The target is a putative kinase from Pseudomonadota, and the binder is a 65-residue minibinder.

Target sequence: MHLNPDHYLQTAAGRVFTADRHAAAWERLYTDLSAALLARPRRIIMVIGVQGAGKSTWTRKWAAQSNDAIYVDSTFATANRRARVIEIAKAAGVPIRAVWVKVDLETALRRNKSRAADETVPDEAVENVFRIFEPPTCGEGFCEVVILGDEVDFVQQVGITSTAAKSPIEKT
Starting binder sequence: MLKKVTVRFNGEEYDVLIDLDRGKIYHLDNGMPLPDTPENRELRRLIYEEASKDPEFREEYERRR

Predicted complex (target, then binder):
Amino acid sequence: MHLNPDHYLQTAAGRVFTADRHAAAWERLYTDLSAALLARPRRIIMVIGVQGAGKSTWTRKWAAQSNDAIYVDSTFATANRRARVIEIAKAAGVPIRAVWVKVDLETALRRNKSRAADETVPDEAVENVFRIFEPPTCGEGFCEVVILGDEVDFVQQVGITSTAAKSPIEKT
Amino acid sequence: MLKKVTVRFNGEEYDVLIDLDRGKIYHLDNGMPLPDTPENRELRRLIYEEASKDPEFREEYERRR
Repeated sequence: MHLNPDHYLQTAAGRVFTADRHAAAWERLYTDLSAALLARPRRIIMVIGVQGAGKSTWTRKWAAQSNDAIYVDSTFATANRRARVIEIAKAAGVPIRAVWVKVDLETALRRNKSRAADETVPDEAVENVFRIFEPPTCGEGFCEVVILGDEVDFVQQVGITSTAAKSPIEKT
Repeated sequence: MLKKVTVRFNGEEYDVLIDLDRGKIYHLDNGMPLPDTPENRELRRLIYEEASKDPEFREEYERRR
């Protein structure tokens, strides 16, 4: 099962984003999540990341491999937005895991520009998410925080262990 | 100056960021703009009113008018 607040913003003319529709979309998502857990308890996977990170494409792929989890996919930039879903998981007695699809700003801006016209957000929205983003932590109530697709983390690991003077066989 | 504000409007809660330097308001959860349109006029008025309860914000807002 794959939930995303943007699924409630669709119209015949495409996605329509307004302040009141945004607020209502979240309340509908909370209602549908609670109802789904009441019908059949499942673990929750919260998929977190900036627009253009590839969260929805990756979530659809991962959700197809499991029917014992509910995937909730959104920007989820702040702990305040995450808290309501975490409270729903706790009330249902199910574990919740955070999956942070992390990308750098340049990559996010480039990929956002390549999205469908009604999915593309202004560049400033992408930049604002980087400005306001609060990394998810287990202290919020997640049983685990997983970081995926992190070119920065990969580059840092390679940069630590791979220098111009070293080869793979001379690892420290 | 950046200012985080929470307001209630028509039974809904709105978390926003005011960017005084740009004269813009953004949703805190996804960075999307809350633009200055007739539809948003009353909500934006309430956001600035709530933010102005902070004397530092009010002084900066008045200075930049």

Every gain, loss and tie described here is a computed estimate, as are the structures; none of it has been measured.

The first step joins K24L, on the binder's strand 3, with M32T, in the loop that follows. In the K24L/M32T variant, recognition of the target is predicted to be far poorer than in the reference, here the starting design. K24 forms a salt bridge with the target's E124, and M32 packs against F17, V121 and P122. The variant has no reliable modelled placement, so its new contacts can't be read. A plausible reason is that leucine cannot pair with E124 and threonine offers less nonpolar surface than methionine, but the two effects can't be separated.

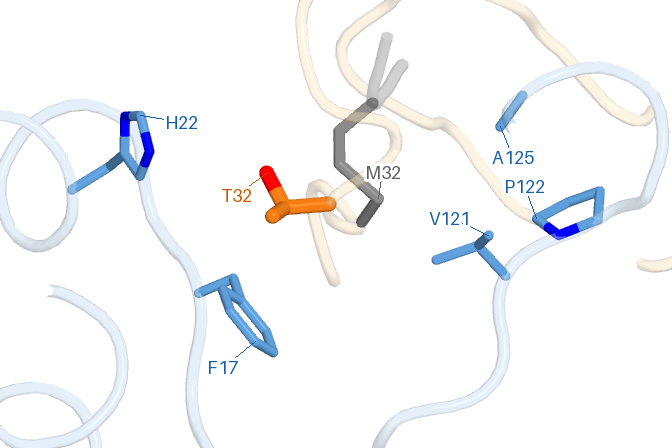
Close-up of M32T, with the old side chain in gray, the new one in orange and target residues F17, H22, V121, P122 and A125 in blue. Throughout, dashed lines are the polar contacts of just the one model drawn; some don't hold up in repeat predictions, and the text doesn't count them.

The next step pairs R22K, in the loop between strands 2 and 3, with N30M, in the loop after strand 3. Basically, R22K with N30M pushes predicted binding sharply downward. R22 sits near the target's R131, a like-charge neighbor, and lysine keeps that positive charge. N30 hydrogen-bonds to Q51 through its backbone, which methionine also has. The model finds no dependable pose, and the earlier contacts don't explain why. The reference stays as it was.

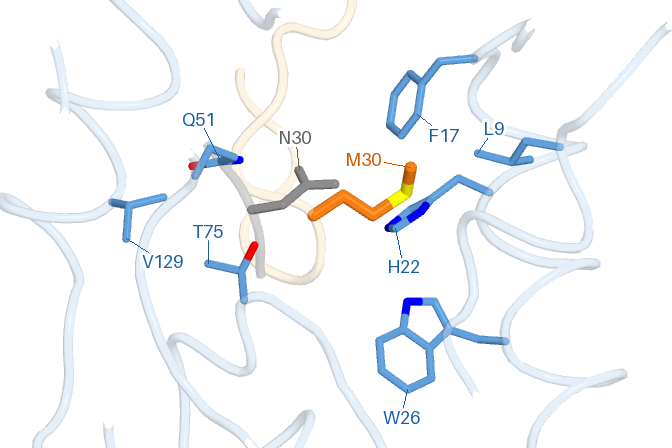
Close-up of N30M, laid onto the earlier design's pose, with target residues L9, F17, H22, W26, Q51, T75 and V129.

On strand 2, D15E comes together with V16A. Under D15E and V16A, binding to the target is predicted to be far worse. D15 hydrogen-bonds to the target's N80; E15 instead hydrogen-bonds to T78 and packs against N80. Position 16 has no steady contact before or after, while the binder's L2 gains packing on R131. The longer acid evidently reaches a different partner, but these contacts don't account for so large a drop. The reference is unchanged.

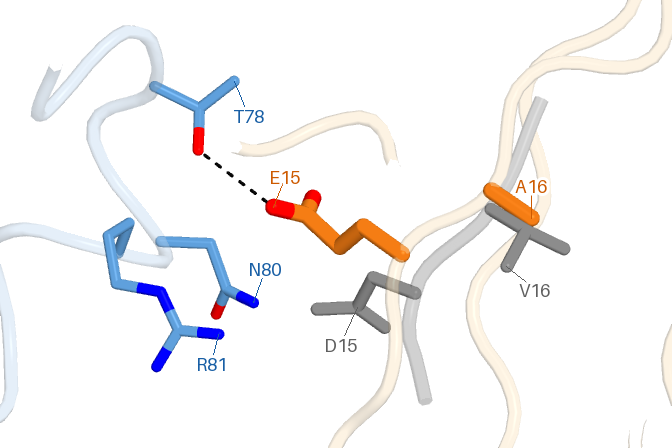
Close-up of D15E and V16A, with target residues T78, N80 and R81.

D29N is a single substitution in the loop after strand 3. In the D29N variant, recognition of the target is predicted to be far poorer than in the reference. D29 hydrogen-bonds to the target's H22 and W26, shares a backbone-to-backbone hydrogen bond with A77, and both packs on and forms a salt bridge with R81. Asparagine is close in size but uncharged, so losing the charge opposite R81 is the likely problem. No trustworthy pose emerges, and D29 stays.

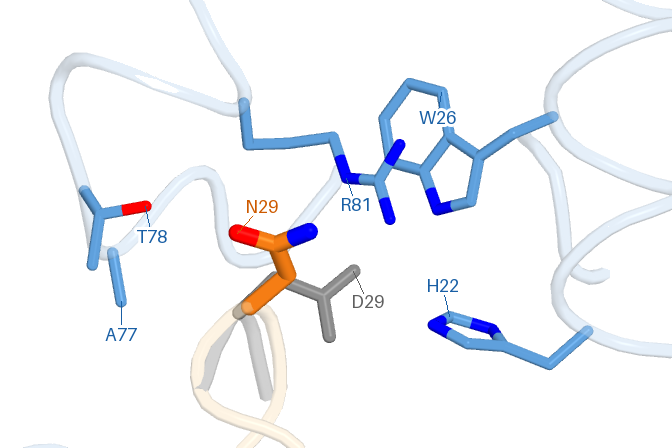
Close-up of D29N, laid onto the earlier design's pose, with target residues H22, W26, A77, T78 and R81.

Two residues along the same loop, the substitution is G31D. Basically, G31D pushes predicted binding strongly downward. G31 gives a backbone hydrogen bond to the target's N128. Aspartate still has a backbone, but it adds a charged side chain where there was none, and the site may lack room for it. The modelled placement is too uncertain to show what replaces the old contact. The reference keeps its glycine.

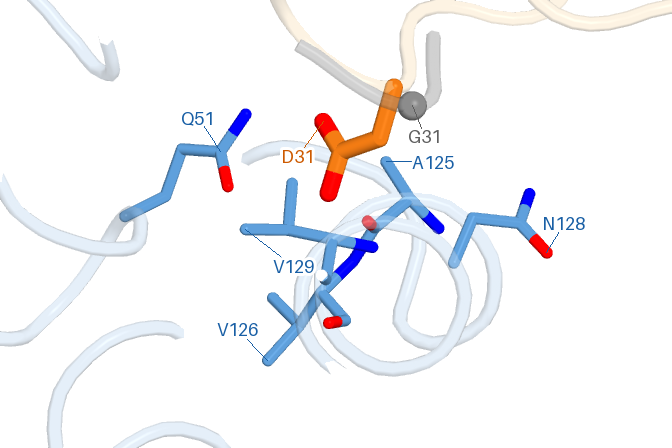
Close-up of G31D, laid onto the earlier design's pose, with target residues Q51, A125, V126, N128 and V129.

N30D returns to the neighboring loop position, this time alone. Under N30D, binding to the target is predicted to be far worse. The reference contact is the backbone hydrogen bond from N30 to Q51, which aspartate could in principle also make, so the contact list doesn't explain the loss. The new negative charge is one possible cause. The model can't place this variant with confidence, and N30 is retained.

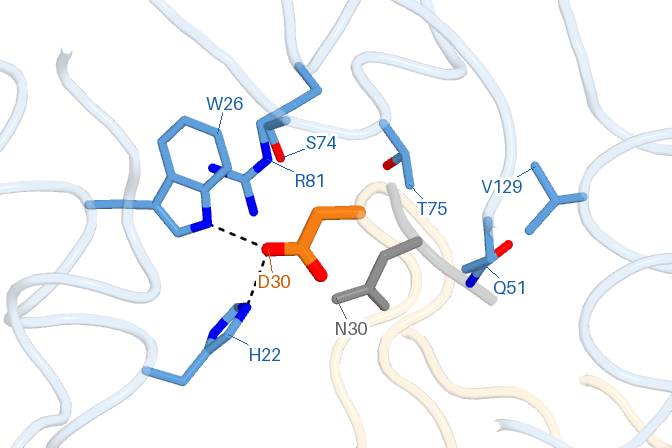
Close-up of N30D, with target residues H22, W26, Q51, S74, T75, R81 and V129.

Y14Q changes a residue on strand 2 that faces a target helix. In the Y14Q variant, recognition of the target is predicted to be poorer than in the reference. Y14 packs on the target's A19 and A23. Q14 still packs on A19 and its side chain hydrogen-bonds to that residue's backbone, but the contact with A23 is gone. The likely reason is that a polar, non-aromatic side chain covers this alanine surface less well. Y14 stays in the reference.

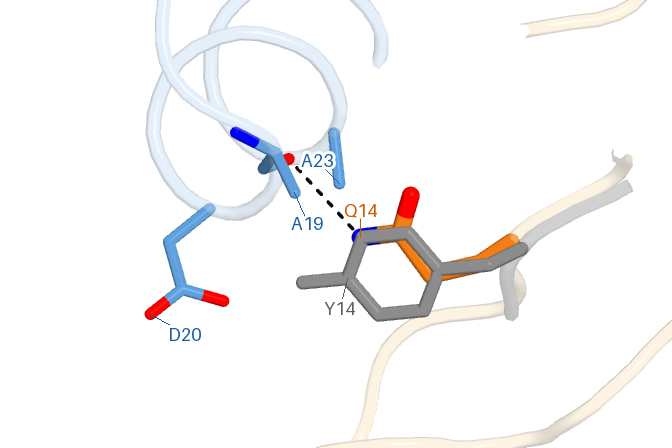
Close-up of Y14Q, with target residues A19, D20 and A23.

R22M, between strands 2 and 3, is combined with L28F, just after strand 3. Basically, the R22M/L28F pair pushes predicted binding far downward. R22M removes a positive charge near the target's R131, while L28 packs on I132 and phenylalanine would present a larger group there. That added bulk may be hard to fit, though the pairing leaves the cause open. With no firm pose, new contacts can't be assigned, and neither substitution is kept.

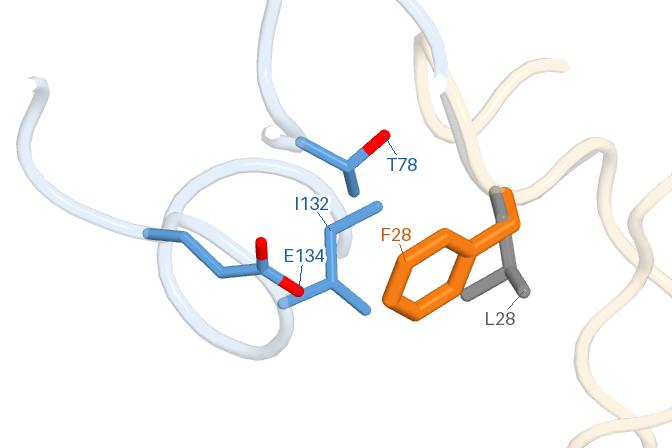
Close-up of L28F, laid onto the earlier design's pose, with target residues T78, I132 and E134.

Strand 2 now takes Y14I and D19M together. Under Y14I and D19M, binding to the target is predicted to be far worse. Y14 packs on A19 and A23, and D19 makes a salt bridge with the target's R131. Isoleucine gives up the aromatic ring and methionine gives up the charge, so either loss could contribute. The variant has no well-defined modelled pose, and the reference stands.

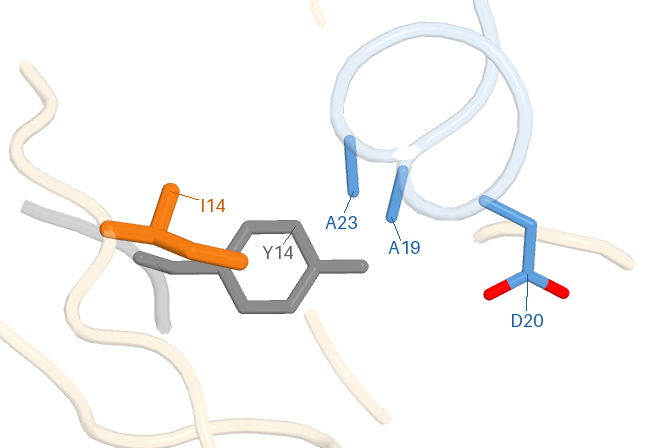
Close-up of Y14I, with target residues A19, D20 and A23.

V16F, on strand 2, is joined by H27N, at the end of strand 3. In the V16F/H27N variant, recognition of the target is predicted to be poorer than in the reference. F16 only grazes the target's F17. H27 packs on F17, A19 and H22, whereas N27 packs on F17 and hydrogen-bonds to H22. The whole pose shifts: the binder's F9 gains packing on A19 and E12 contacts Y30, but E12 loses A23, Y14 loses A19 and M32 loses F17. The smaller N27 may cover less nonpolar surface, but the shift prevents a clean attribution. Neither change is carried forward.

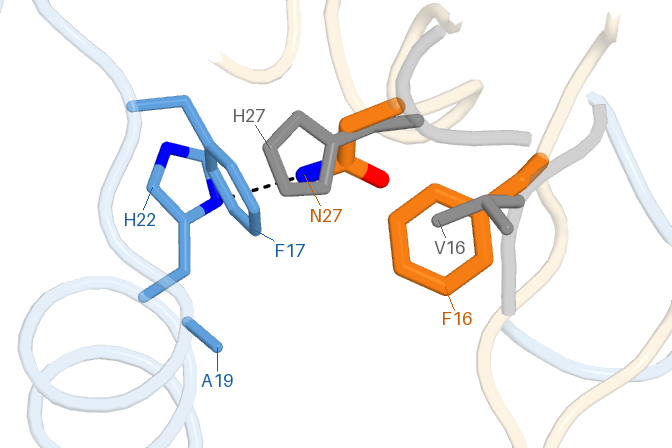
Close-up of H27N and V16F, with target residues F17, A19 and H22.

N30E puts a longer acid in the loop after strand 3. Basically, N30E pushes predicted binding sharply downward. As with aspartate, the backbone hydrogen bond from N30 to the target's Q51 doesn't by itself explain the result, since glutamate has the same backbone. Two acids now do badly here, which is consistent with poor tolerance of negative charge. No confident placement is available, and N30 remains.

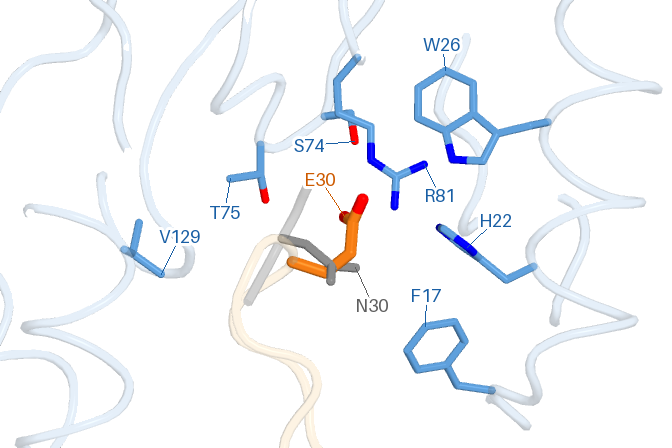
Close-up of N30E, with target residues F17, H22, W26, S74, T75, R81 and V129.

H27Y, at the end of strand 3, is paired with L46A, on the binder's helix 1. Under H27Y and L46A, binding to the target is predicted to be worse. Y27 packs on F17, A19 and H22, exactly the residues H27 touches, and position 46 has no steady target contact in either version. The contacts therefore don't explain the loss or show which substitution causes it. The reference is unchanged.

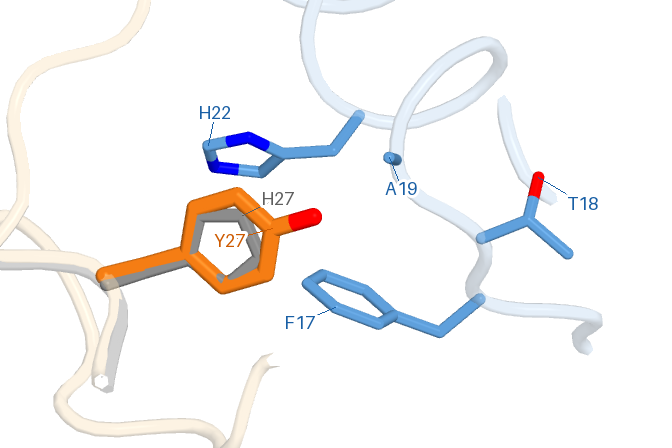
Close-up of H27Y, with target residues F17, T18, A19 and H22.

E12L, at the start of strand 2, comes with S52N, on helix 1. In the E12L/S52N variant, recognition of the target is predicted to be improved over the reference. E12 packs on A23 but lies close to the target's E27, which has the same charge. L12 packs on both A23 and A24, and Y14 gains packing on D20. Replacing a repelled acid with a nonpolar side chain plausibly suits this alanine surface. Position 52 touches nothing on the target before or after, so the contacts point toward E12L without proving it. Both substitutions enter the new reference.

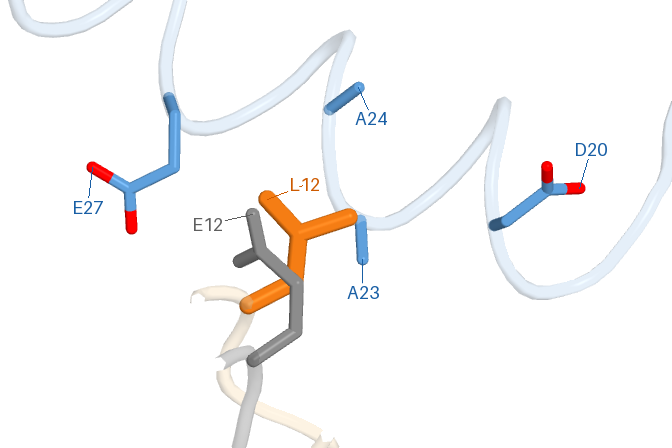
Close-up of E12L, with target residues D20, A23, A24 and E27.

P33E lies in the loop leading toward helix 1. Basically, P33E pushes predicted binding upward. Neither P33 nor E33 has a steady target contact, so the effect appears indirect. Elsewhere, L2 gains packing on R131, the K4 side chain gains a hydrogen bond to the backbone of I132, and D15 gains a salt bridge with R81. In exchange, M32 loses F17 and L34 loses A19. The added polar contacts may outweigh those losses, but why a change at position 33 brings them about isn't clear. E33 joins L12 and N52 in the reference.

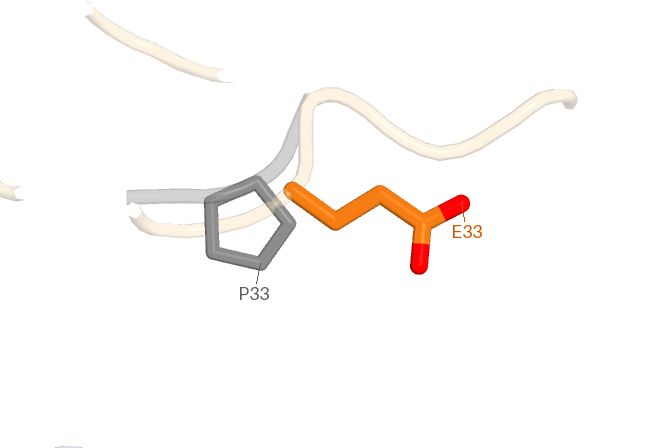
Close-up of P33E, with no target residue close enough to be drawn.

Y14L tests strand 2 again, in this updated background. Under Y14L, binding to the target is predicted to be far worse. Y14 now packs on A19, D20 and A23; L14 makes only marginal contact with A19, H22 and A23. D29 gains packing on R81, but D15 loses its salt bridge with R81 and R22 loses a hydrogen bond to N128. Leucine is nonpolar but smaller and without a ring, which probably leaves this surface poorly covered. Tyrosine is kept.

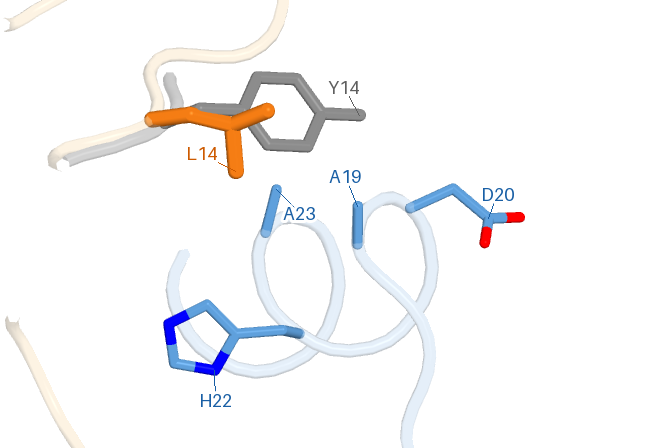
Close-up of Y14L, with target residues A19, D20, H22 and A23.

D29E and N30Q lengthen two adjacent side chains in the loop after strand 3. In the D29E/N30Q variant, recognition of the target is predicted to be far poorer than in the reference. D29 hydrogen-bonds to and packs on H22 and W26, forms a salt bridge with R81 and makes a backbone hydrogen bond to T75. N30 packs on F17 and keeps its backbone hydrogen bond to Q51. Both replacements preserve the chemical type, so extra length is the likelier difficulty, though not at a position that can be singled out. The model offers no settled pose, and the reference holds.

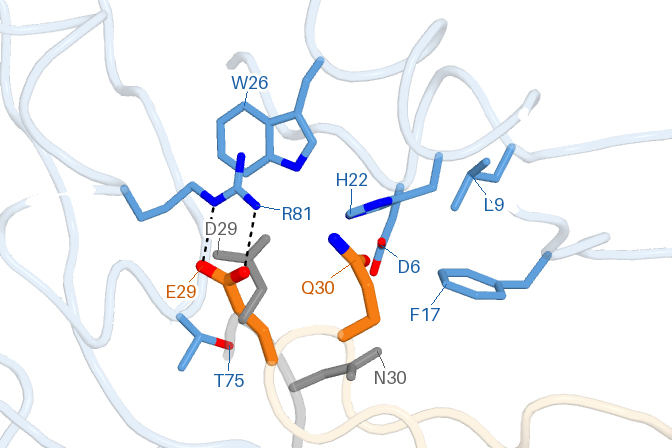
Close-up of D29E and N30Q, with target residues D6, L9, F17, H22, W26, T75 and R81.

K4F, on strand 1, is combined with Y26D, on strand 3. Basically, K4F with Y26D pushes predicted binding far downward. K4 makes a salt bridge with the target's E134, packs on I132 and hydrogen-bonds to that residue's backbone. Y26 hydrogen-bonds to E124 and packs on E124 and N128. Phenylalanine can't pair with E134, and D26 would bring a negative charge toward E124, so both changes look unfavorable on charge. Their shares can't be divided, and the pose is unresolved. The reference is unchanged.

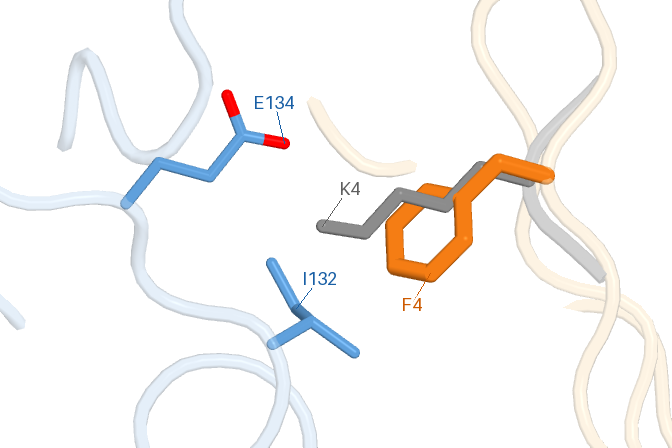
Close-up of K4F, laid onto the earlier design's pose, with target residues I132 and E134.

Y14F keeps the aromatic ring on strand 2 and removes only the hydroxyl. Under Y14F, binding to the target is predicted to be worse. F14 still packs on A19 and A23 but no longer on D20. The ring alone therefore seems insufficient, and the polar hydroxyl probably helps beside D20. Y14 stays.

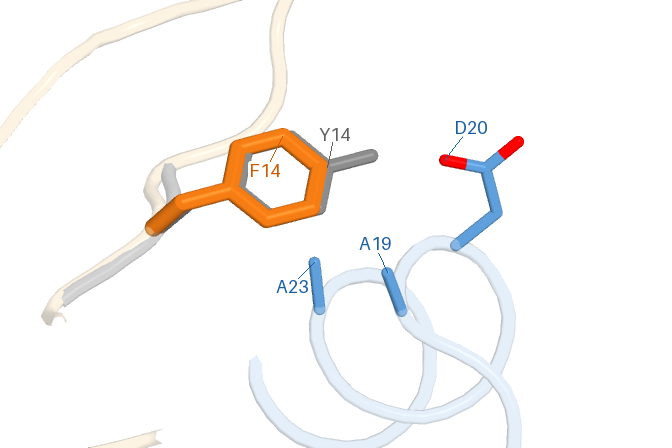
Close-up of Y14F, with target residues A19, D20 and A23.

L28I swaps one branched nonpolar side chain for another, just after strand 3. In the L28I variant, recognition of the target is predicted to be about equal to that of the reference. L28 packs on T78 and I132; I28 keeps I132 and loses T78. The two side chains are alike in size and polarity, which fits the near tie. The reference keeps leucine.

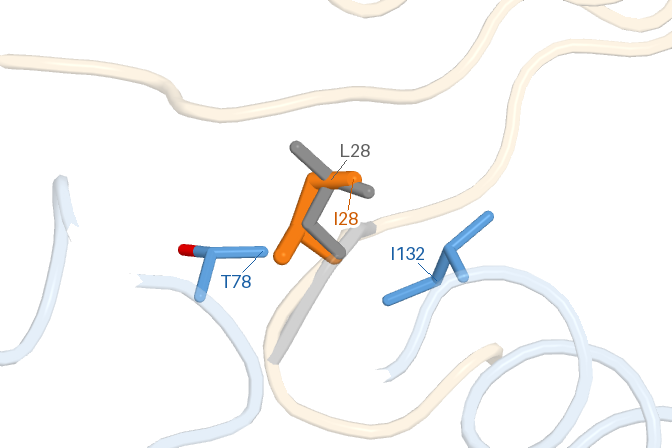
Close-up of L28I, with target residues T78 and I132.

The overall best is thus the design carrying E12L, S52N and P33E, predicted to bind far better than the starting design, with a confidently modelled interface.

Final binder sequence: MLKKVTVRFNGLEYDVLIDLDRGKIYHLDNGMELPDTPENRELRRLIYEEANKDPEFREEYERRR

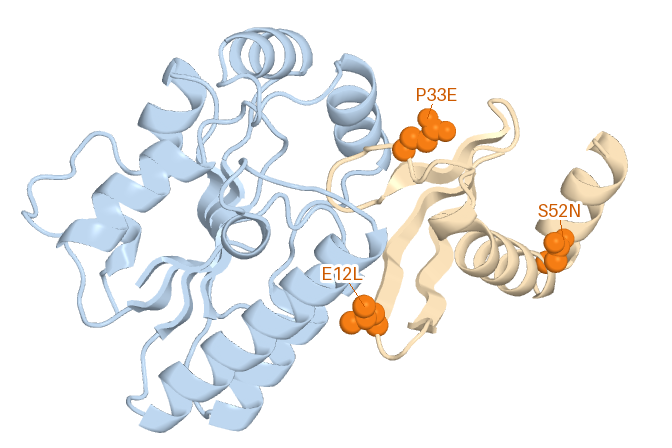
The whole final complex, with the target in pale blue, the binder in pale orange and the side chains that differ from the start as orange spheres.

For this target, the predictions favor a binder that matches two kinds of surface. Against the helix bearing A19, D20, A23 and A24, they favor a nonpolar residue at position 12, away from conflict with E27, and tyrosine at 14. Glutamine and phenylalanine there are predicted to be worse and leucine far worse; isoleucine also does badly, though only alongside D19M.

The loop after strand 3 is the least forgiving region. D29 appears to need its negative charge for R81, and probably its short length too, though glutamate was tried only with N30Q. N30 is best left alone: both acids fail singly, while methionine and glutamine fail only in combinations. G31 is best kept as glycine. At 28, leucine and isoleucine are predicted to be interchangeable; phenylalanine is doubtful, having been tried only with R22M.

Around the edges, charge matching is the sensible guide: K4 opposite E134, D15 opposite R81, D19 opposite R131, and R22 and K24 near E124. Y26 also belongs beside E124, where an added acid is best avoided. The evidence at 4, 19, 22, 24 and 26 comes only from paired substitutions, as it does for D15, where even a longer acid came with a large predicted loss. H27 is likewise worth keeping, although neither of its replacements was tried alone. Finally, P33E shows that a residue with no target contact can still improve the prediction, so positions outside the interface merit testing too.